# Shaping a minibinder against the ferric uptake regulation protein

This site on the bacterial ferric uptake regulation protein posed a problem of mixed chemistry. Aromatic and small nonpolar side chains lay among carboxylates and exposed backbone, much of it in loops, so a binder had to cover greasy surface while accommodating polar groups.

The target sequence was: MSLPAVEVSQTPESKFREYLASRKTPQRFTDQKRVLVEHIFAQHEHFDAEQLIENLKAAKKRVSRATVYRTLSSLVDAGLLRRIELGSRTVFDHDYGYPAHDHLVCEQCGSMTEFQSEELEALLEKVSAQNQFRAESHTLVVRGVCSACNAARAARHRPVM

The starting minibinder, 63 residues long, was: SVVPASERAAFMRLFYRWTQLVERGGSRADYRALLREVERAARRYGPRPFENLIRAVERRLAQ

Predicted structure:
Amino acid sequence: MSLPAVEVSQTPESKFREYLASRKTPQRFTDQKRVLVEHIFAQHEHFDAEQLIENLKAAKKRVSRATVYRTLSSLVDAGLLRRIELGSRTVFDHDYGYPAHDHLVCEQCGSMTEFQSEELEALLEKVSAQNQFRAESHTLVVRGVCSACNAARAARHRPVM
Amino acid sequence: SVVPASERAAFMRLFYRWTQLVERGGSRADYRALLREVERAARRYGPRPFENLIRAVERRLAQ
Repeated sequence: MSLPAVEVSQTPESKFREYLASRKTPQRFTDQKRVLVEHIFAQHEHFDAEQLIENLKAAKKRVSRATVYRTLSSLVDAGLLRRIELGSRTVFDHDYGYPAHDHLVCEQCGSMTEFQSEELEALLEKVSAQNQFRAESHTLVVRGVCSACNAARAARHRPVM
Repeated sequence: SVVPASERAAFMRLFYRWTQLVERGGSRADYRALLREVERAARRYGPRPFENLIRAVERRLAQ
């Protein structure tokens, strides 16, 4: 059984409002949070916090750095963003409503390749069942060298006739 | 299998349109147009990534 995609029954904004209201100390859905949610979920690419801050500034949106970092953390806790650790950098992406997928990361150029494998999902399900564990999600990052970087290394060692 | 970048981009664009119709209001014609585009994407890339979005749009049309 594949890990399920998140059901698309409500918007990211609606789901985030629910999350904030459900906290032990309920939090307000402020205009700055609304601007962040709109900007984040209009994008298709991975991003880091500093790039998001720069993009908001370029779009003339007034959102403090502190609000950006707090809101990103809250969105991760709400299950609306995924945090991906890439050595010394942290990037975010969103997969709300999109089928689960994993990443190959090139340590030389930083490229990220998304993949999905039924065999991997079956293995994780088997391991989970063997331990009476109900898996709800997983995160897998495979580190290595991409095909382009491998080709560049091979070209540097090209044989002489 | 490698997930094509174009498939994810198509999903995200259509998903964003759905969120805007829900949050700002949309006509039945708006939802029908969106459904056609999501169904087209499902034919191009396969149904799996788009099934939940198709159902979400259909739920709005049924209301």

All structures were computed rather than measured, so every effect on binding should be read as a prediction. Each variant was made from the running best and compared with it.

## 1. T19S and A56W

With T19S and A56W, the variant ranked higher than the starting design. In binder helix 3, Ala56 had packed against target Val8, and the larger Trp56 also reached target Glu7 and Gly97. In helix 1, Ser19 kept threonine's contact with target Thr11. Binder Val3 lost target Tyr98, and binder Phe15 lost target Val8. Neither mutation could be credited separately, and both were carried forward.

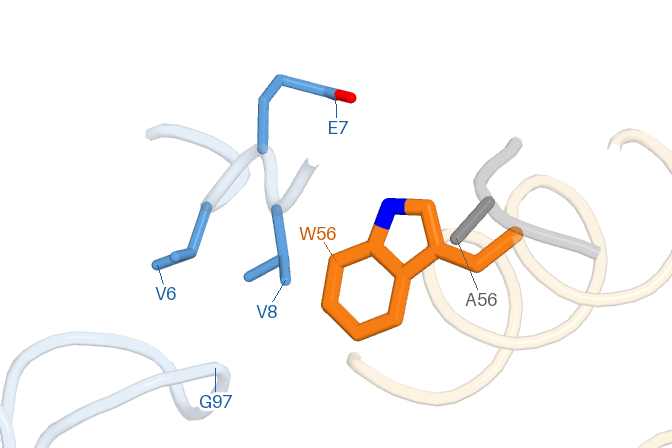
A56W beside target Val6, Glu7, Val8 and Gly97, with the old side chain gray, the new one orange and target residues blue. In every panel, a dashed line is a polar contact in that particular model; only those that persist from model to model count as bonds in the text.

## 2. R8H and Y16F

Predicted affinity rose with R8H and Y16F, both in helix 1. Binder His8 gave up arginine's salt bridges to target Asp93 and Glu114 and its hydrogen bond to His101. It still bonded to the target's His94 backbone and lay against Tyr98, and it now hydrogen-bonded to Glu114. Binder Phe16 stayed against target Phe41 and Ala42, a nonpolar patch that may suit a ring without a hydroxyl. This variant became the running best.

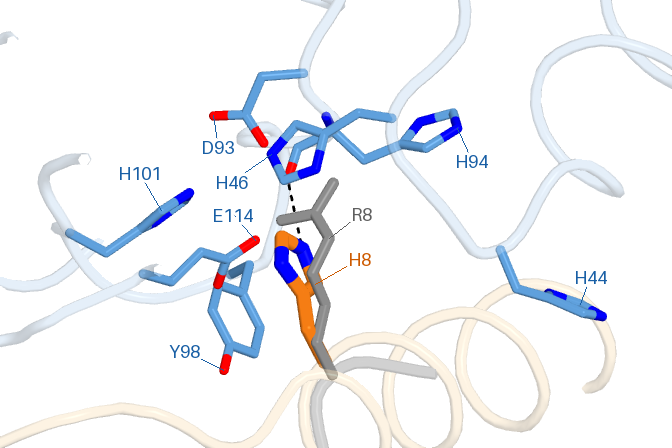
R8H among target Asp93, His94, Tyr98, His101 and Glu114.

## 3. S1N and E7W

The variant carrying S1N and E7W scored far below the running best. In helix 1, binder Trp7 traded glutamate's hydrogen bond to target Tyr98 for packing against Pro99 and His101. In the binder's N-terminal loop, position 1 lost its backbone hydrogen bond to target Gln116, and Val3 came away from target Glu114 and Phe115. A new salt bridge from binder Arg48 to target Glu118 apparently could not offset the loosened loop.

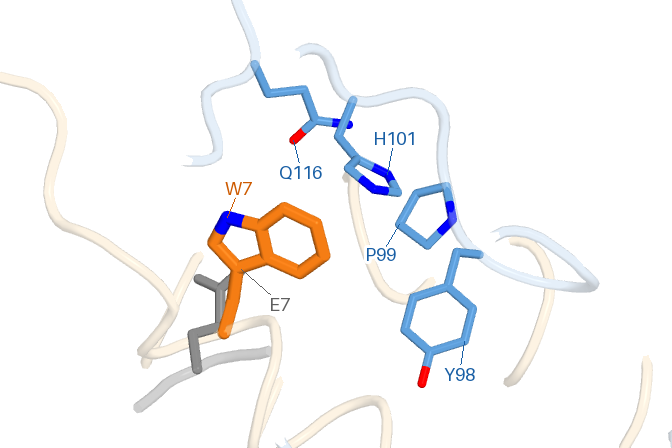
E7W near target Tyr98, Pro99, His101 and Gln116.

## 4. H8N, R24N, P49K and W56M

Together, H8N, R24N, P49K and W56M were predicted to destabilize the complex greatly. Binder Asn8 still bonded to target Glu114 but lacked histidine's packing and its bond to the target's His94 backbone. Binder Asn24 lost a salt bridge to target Glu38. Binder Lys49 exchanged target Tyr98 for Ser2, and binder Met56 exchanged target Gly97 for Glu7. Binder Glu7 also stopped bonding to target Tyr98, so withdrawal from that ring was a plausible cause.

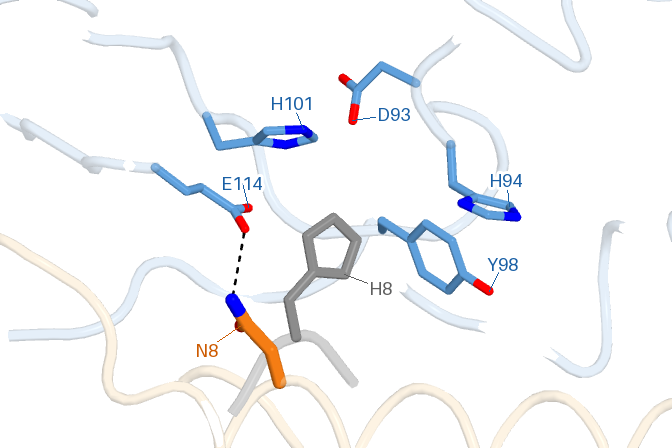
H8N with target His94, Tyr98 and Glu114.

## 5. E7L, R13Y, P49M and R59Y

The combination of E7L, R13Y, P49M and R59Y ranked lower. Binder Leu7 could not hydrogen-bond to target Tyr98 and only grazed it, while binder Tyr59 replaced a salt bridge to target Glu7 with packing against Val8. The binder's Tyr13 and Met49 kept their predecessors' partners, but its His8 lost the bond to target His94. The missing polar interactions probably outweighed the added packing.

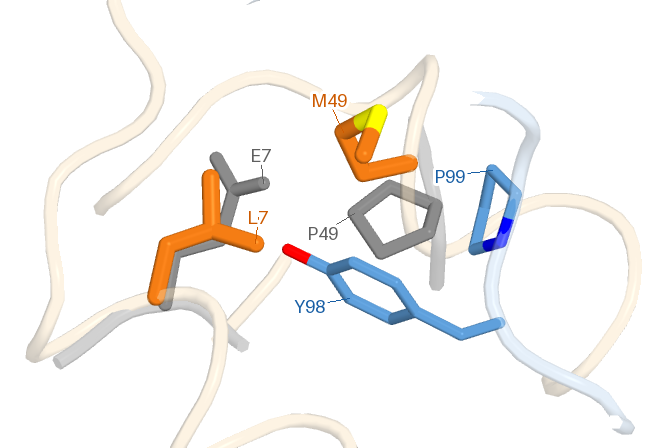
P49M and E7L beside target Tyr98 and Pro99.

## 6. V3I and M12S

V3I and M12S left predicted affinity about unchanged. Binder Ile3 preserved the backbone hydrogen bond to target Glu114 and the packing against Glu114 and Phe115, though not Gln116. In helix 1, binder Ser12 touched target His44, whereas methionine had touched His94. Both mutations appeared tolerated, but the running best stood.

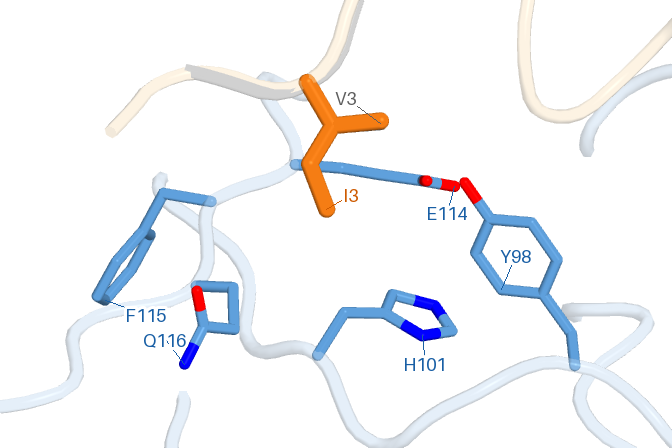
V3I alongside target Glu114, Phe115 and Gln116.

## 7. V3I and E7Q

Pairing V3I with E7Q gave a variant that ranked about level with the running best. Binder Ile3 contacted target His101 in place of Gln116, and binder Gln7 kept the hydrogen bond to target Tyr98. Glutamine has glutamate's reach without its charge, which suggested that the bond mattered more than the charge. The variant was not adopted.

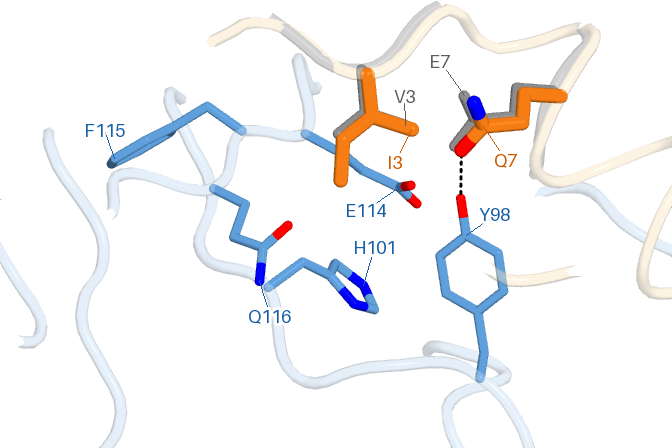
V3I and E7Q with target Tyr98, His101, Glu114 and Phe115.

## 8. F16Y and V22L

Predicted affinity fell with F16Y and V22L. Binder Tyr16 retained target Phe41 but lost Ala42. Further along helix 1, Leu22 met target Thr11 as valine had, while binder Trp18 lost that contact. Either a hydroxyl at the nonpolar patch or crowding by leucine could have been responsible.

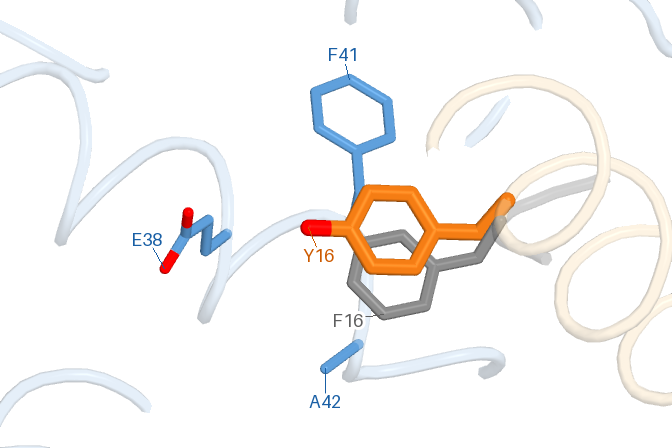
F16Y next to target Glu38, Phe41 and Ala42.

## 9. E7T and F11V

The mutations E7T and F11V ranked far worse. Binder Thr7, probably too short to reach target Tyr98, had no lasting partner. Binder Val11 still touched that tyrosine but no longer covered target Gly97 as phenylalanine had. Glycine leaves its backbone open to a flat ring, which valine would imitate poorly. Binder His8 also lost its bond to target His94.

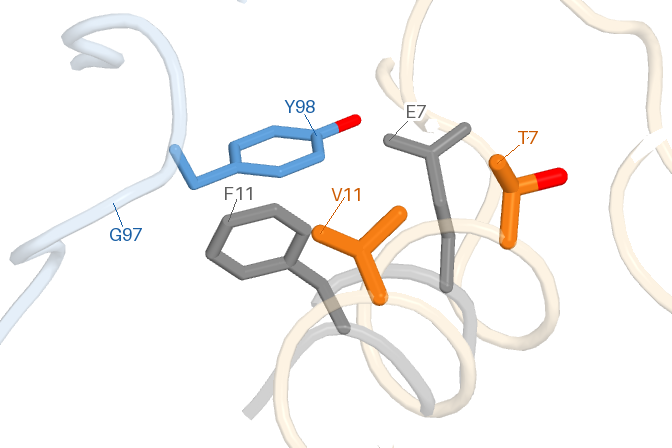
F11V and E7T beside target Gly97 and Tyr98.

## 10. E7D, F15Y, R48I and R55G

A variant combining E7D, F15Y, R48I and R55G scored far below the running best. It could not be placed reliably on the target, leaving only the old contacts as clues. Binder Glu7 had bonded to target Tyr98, and binder Phe15 had nestled among target Val8, Pro12 and Tyr96. The binder's Arg48 and Arg55 had formed salt bridges with target Glu121 and Glu7, respectively, which neither replacement could supply.

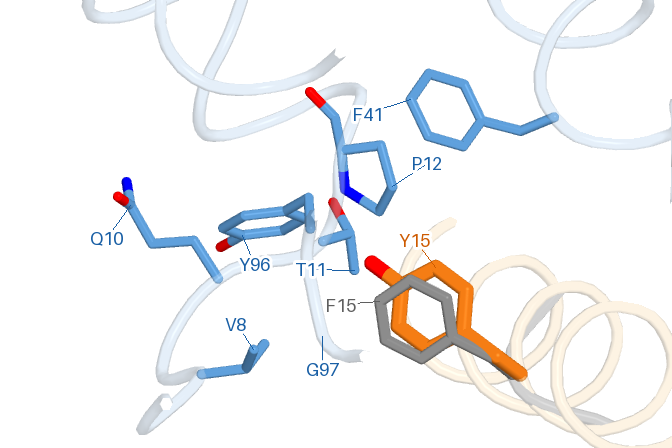
F15Y laid onto the earlier design's pose, among target Val8, Pro12 and Tyr96.

## 11. H8Q and E23Y

With H8Q and E23Y, predicted affinity fell sharply, and the binding geometry was uncertain. Binder His8 had engaged target His94, Tyr98 and Glu114, a fit that flexible glutamine might not reproduce. Binder Glu23 had hydrogen-bonded to target Thr11 and paired with Arg17, although it lay near the like charge of Glu13. The two effects could not be separated.

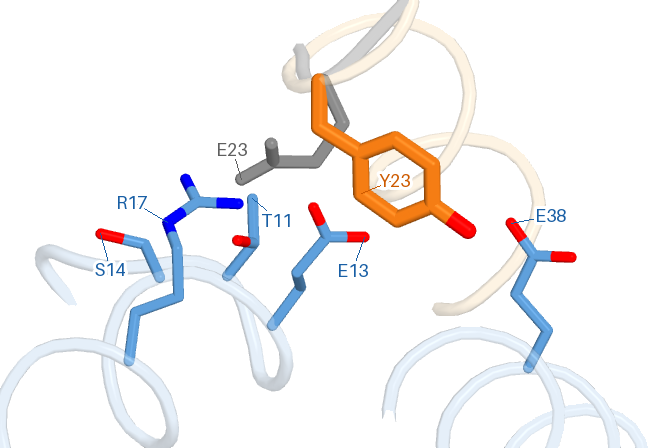
E23Y superimposed on the earlier design's pose, near target Thr11, Glu13 and Arg17.

## 12. R13N, F16Y, R24Q and P49Y

R13N, F16Y, R24Q and P49Y together ranked far lower, and no dependable arrangement of the complex emerged. Previously, binder Arg13, Phe16 and Pro49 had rested against target His44, Phe41 and Tyr98, respectively, and binder Arg24 had paired with target Glu38. Removing that charge or replacing compact proline with a bulky ring may have contributed.

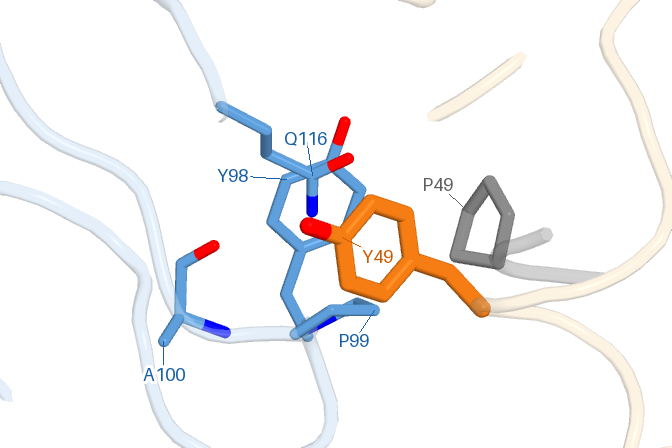
P49Y placed on the earlier design's pose, beside target Tyr98, Pro99 and Ala100.

## 13. V3I, M12S, Q20M and W56A

The set V3I, M12S, Q20M and W56A was predicted to stabilize the complex. Binder Ile3 added target His101 to valine's contacts, and binder position 12 switched from target His94 to His44. In helix 1, Met20 packed against target Glu38, which glutamine had only brushed. Binder Ala56 scarcely reached target Val8, and binder Arg55 lost its salt bridge to target Glu7.

Since V3I with M12S had been neutral, the gain probably involved Q20M, W56A or both. Methionine may have suited the methylene groups of target Glu38, and the tryptophan appeared dispensable here. All four mutations entered the running best.

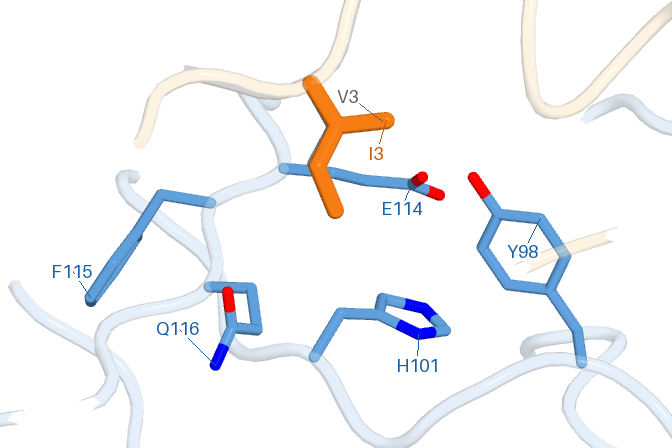
V3I among target His101, Glu114, Phe115 and Gln116.

## 14. S19V and P49L

After S19V and P49L, the design ranked far worse, and its position on the target was unresolved. Binder Ser19 had sat against target Thr11, and binder Pro49 against target Tyr98 and Pro99. The larger replacements may have fitted poorly, or losing proline may have altered helix 3.

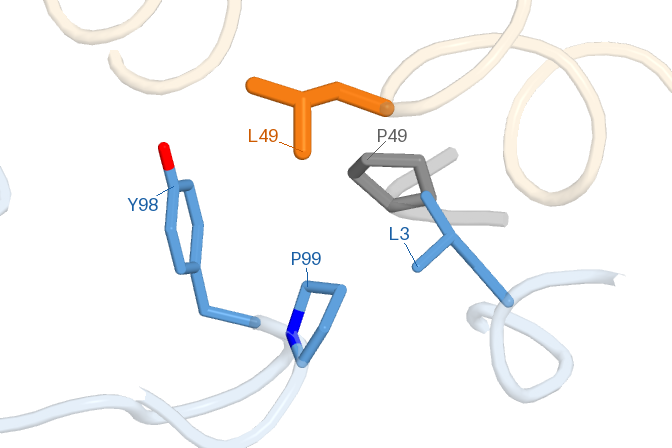
P49L with target Leu3, Tyr98 and Pro99.

## 15. F15S and E23A

F15S and E23A were predicted to destabilize the complex severely, and no trustworthy placement was found. Serine could hardly fill the space binder Phe15 had occupied among target Val8, Pro12 and Tyr96, making lost hydrophobic packing a likely cause. Alanine also lacked the carboxylate through which binder Glu23 had bonded to target Thr11.

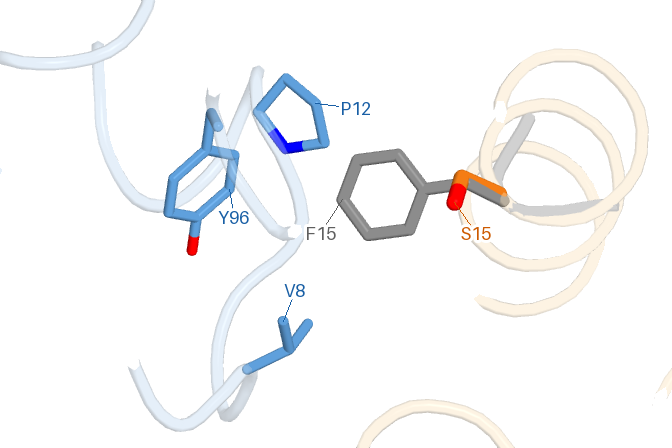
F15S overlaid on the earlier design's pose, with target Val8, Pro12 and Tyr96.

## 16. E23I and N52G

The variant with E23I and N52G scored about even with the running best. Binder Ile23 still packed against target Thr11 and Glu13, shedding both a hydrogen bond and a nearby like charge, effects that may have cancelled. Binder Gly52 lost asparagine's bond to the backbone of target Val6. Neither bond appeared essential, and the mutations were not retained.

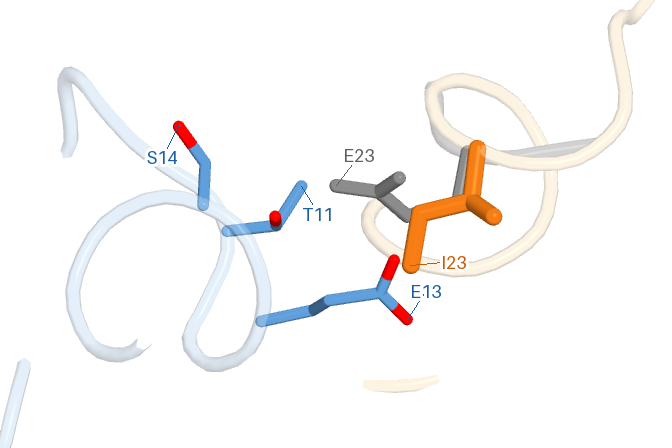
E23I near target Thr11, Glu13 and Ser14.

## The design and its target

Variant 13 was the overall best and ranked far higher than the start. It carried V3I, R8H, M12S, Y16F, T19S and Q20M, with position 56 returned to alanine.

Its sequence was: SVIPASEHAAFSRLFFRWSMLVERGGSRADYRALLREVERAARRYGPRPFENLIRAVERRLAQ

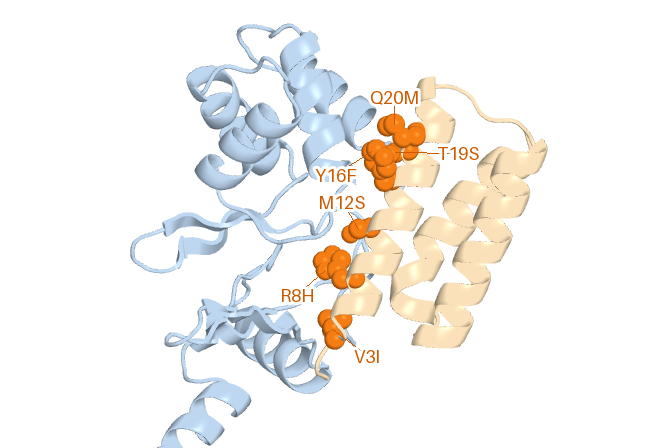
The final complex, with the target pale blue, the binder pale orange and side chains differing from the start as orange spheres.

Because no mutation was tested alone, preferences at single positions remained inferences. The predictions favored a binder N-terminal loop whose backbone bonded to target Glu114 and Gln116, with valine or isoleucine at position 3. Around target Tyr98, they favored binder glutamate or glutamine at 7 for hydrogen bonding, histidine at 8 for both bonding and packing, phenylalanine at 11 and proline at 49. Along the rest of helix 1, they favored phenylalanines at 15 and 16 against nonpolar patches, a small serine at 19, and methionine at 20 with arginine at 24 facing target Glu38.

Binder positions 12, 52 and 56 accepted small side chains, and 23 accepted isoleucine. The predictions argued against variants that broke the hydrogen bond to target Tyr98, replaced binder Pro49 or His8, shrank or hydroxylated the interface phenylalanines, or removed arginines paired with target carboxylates.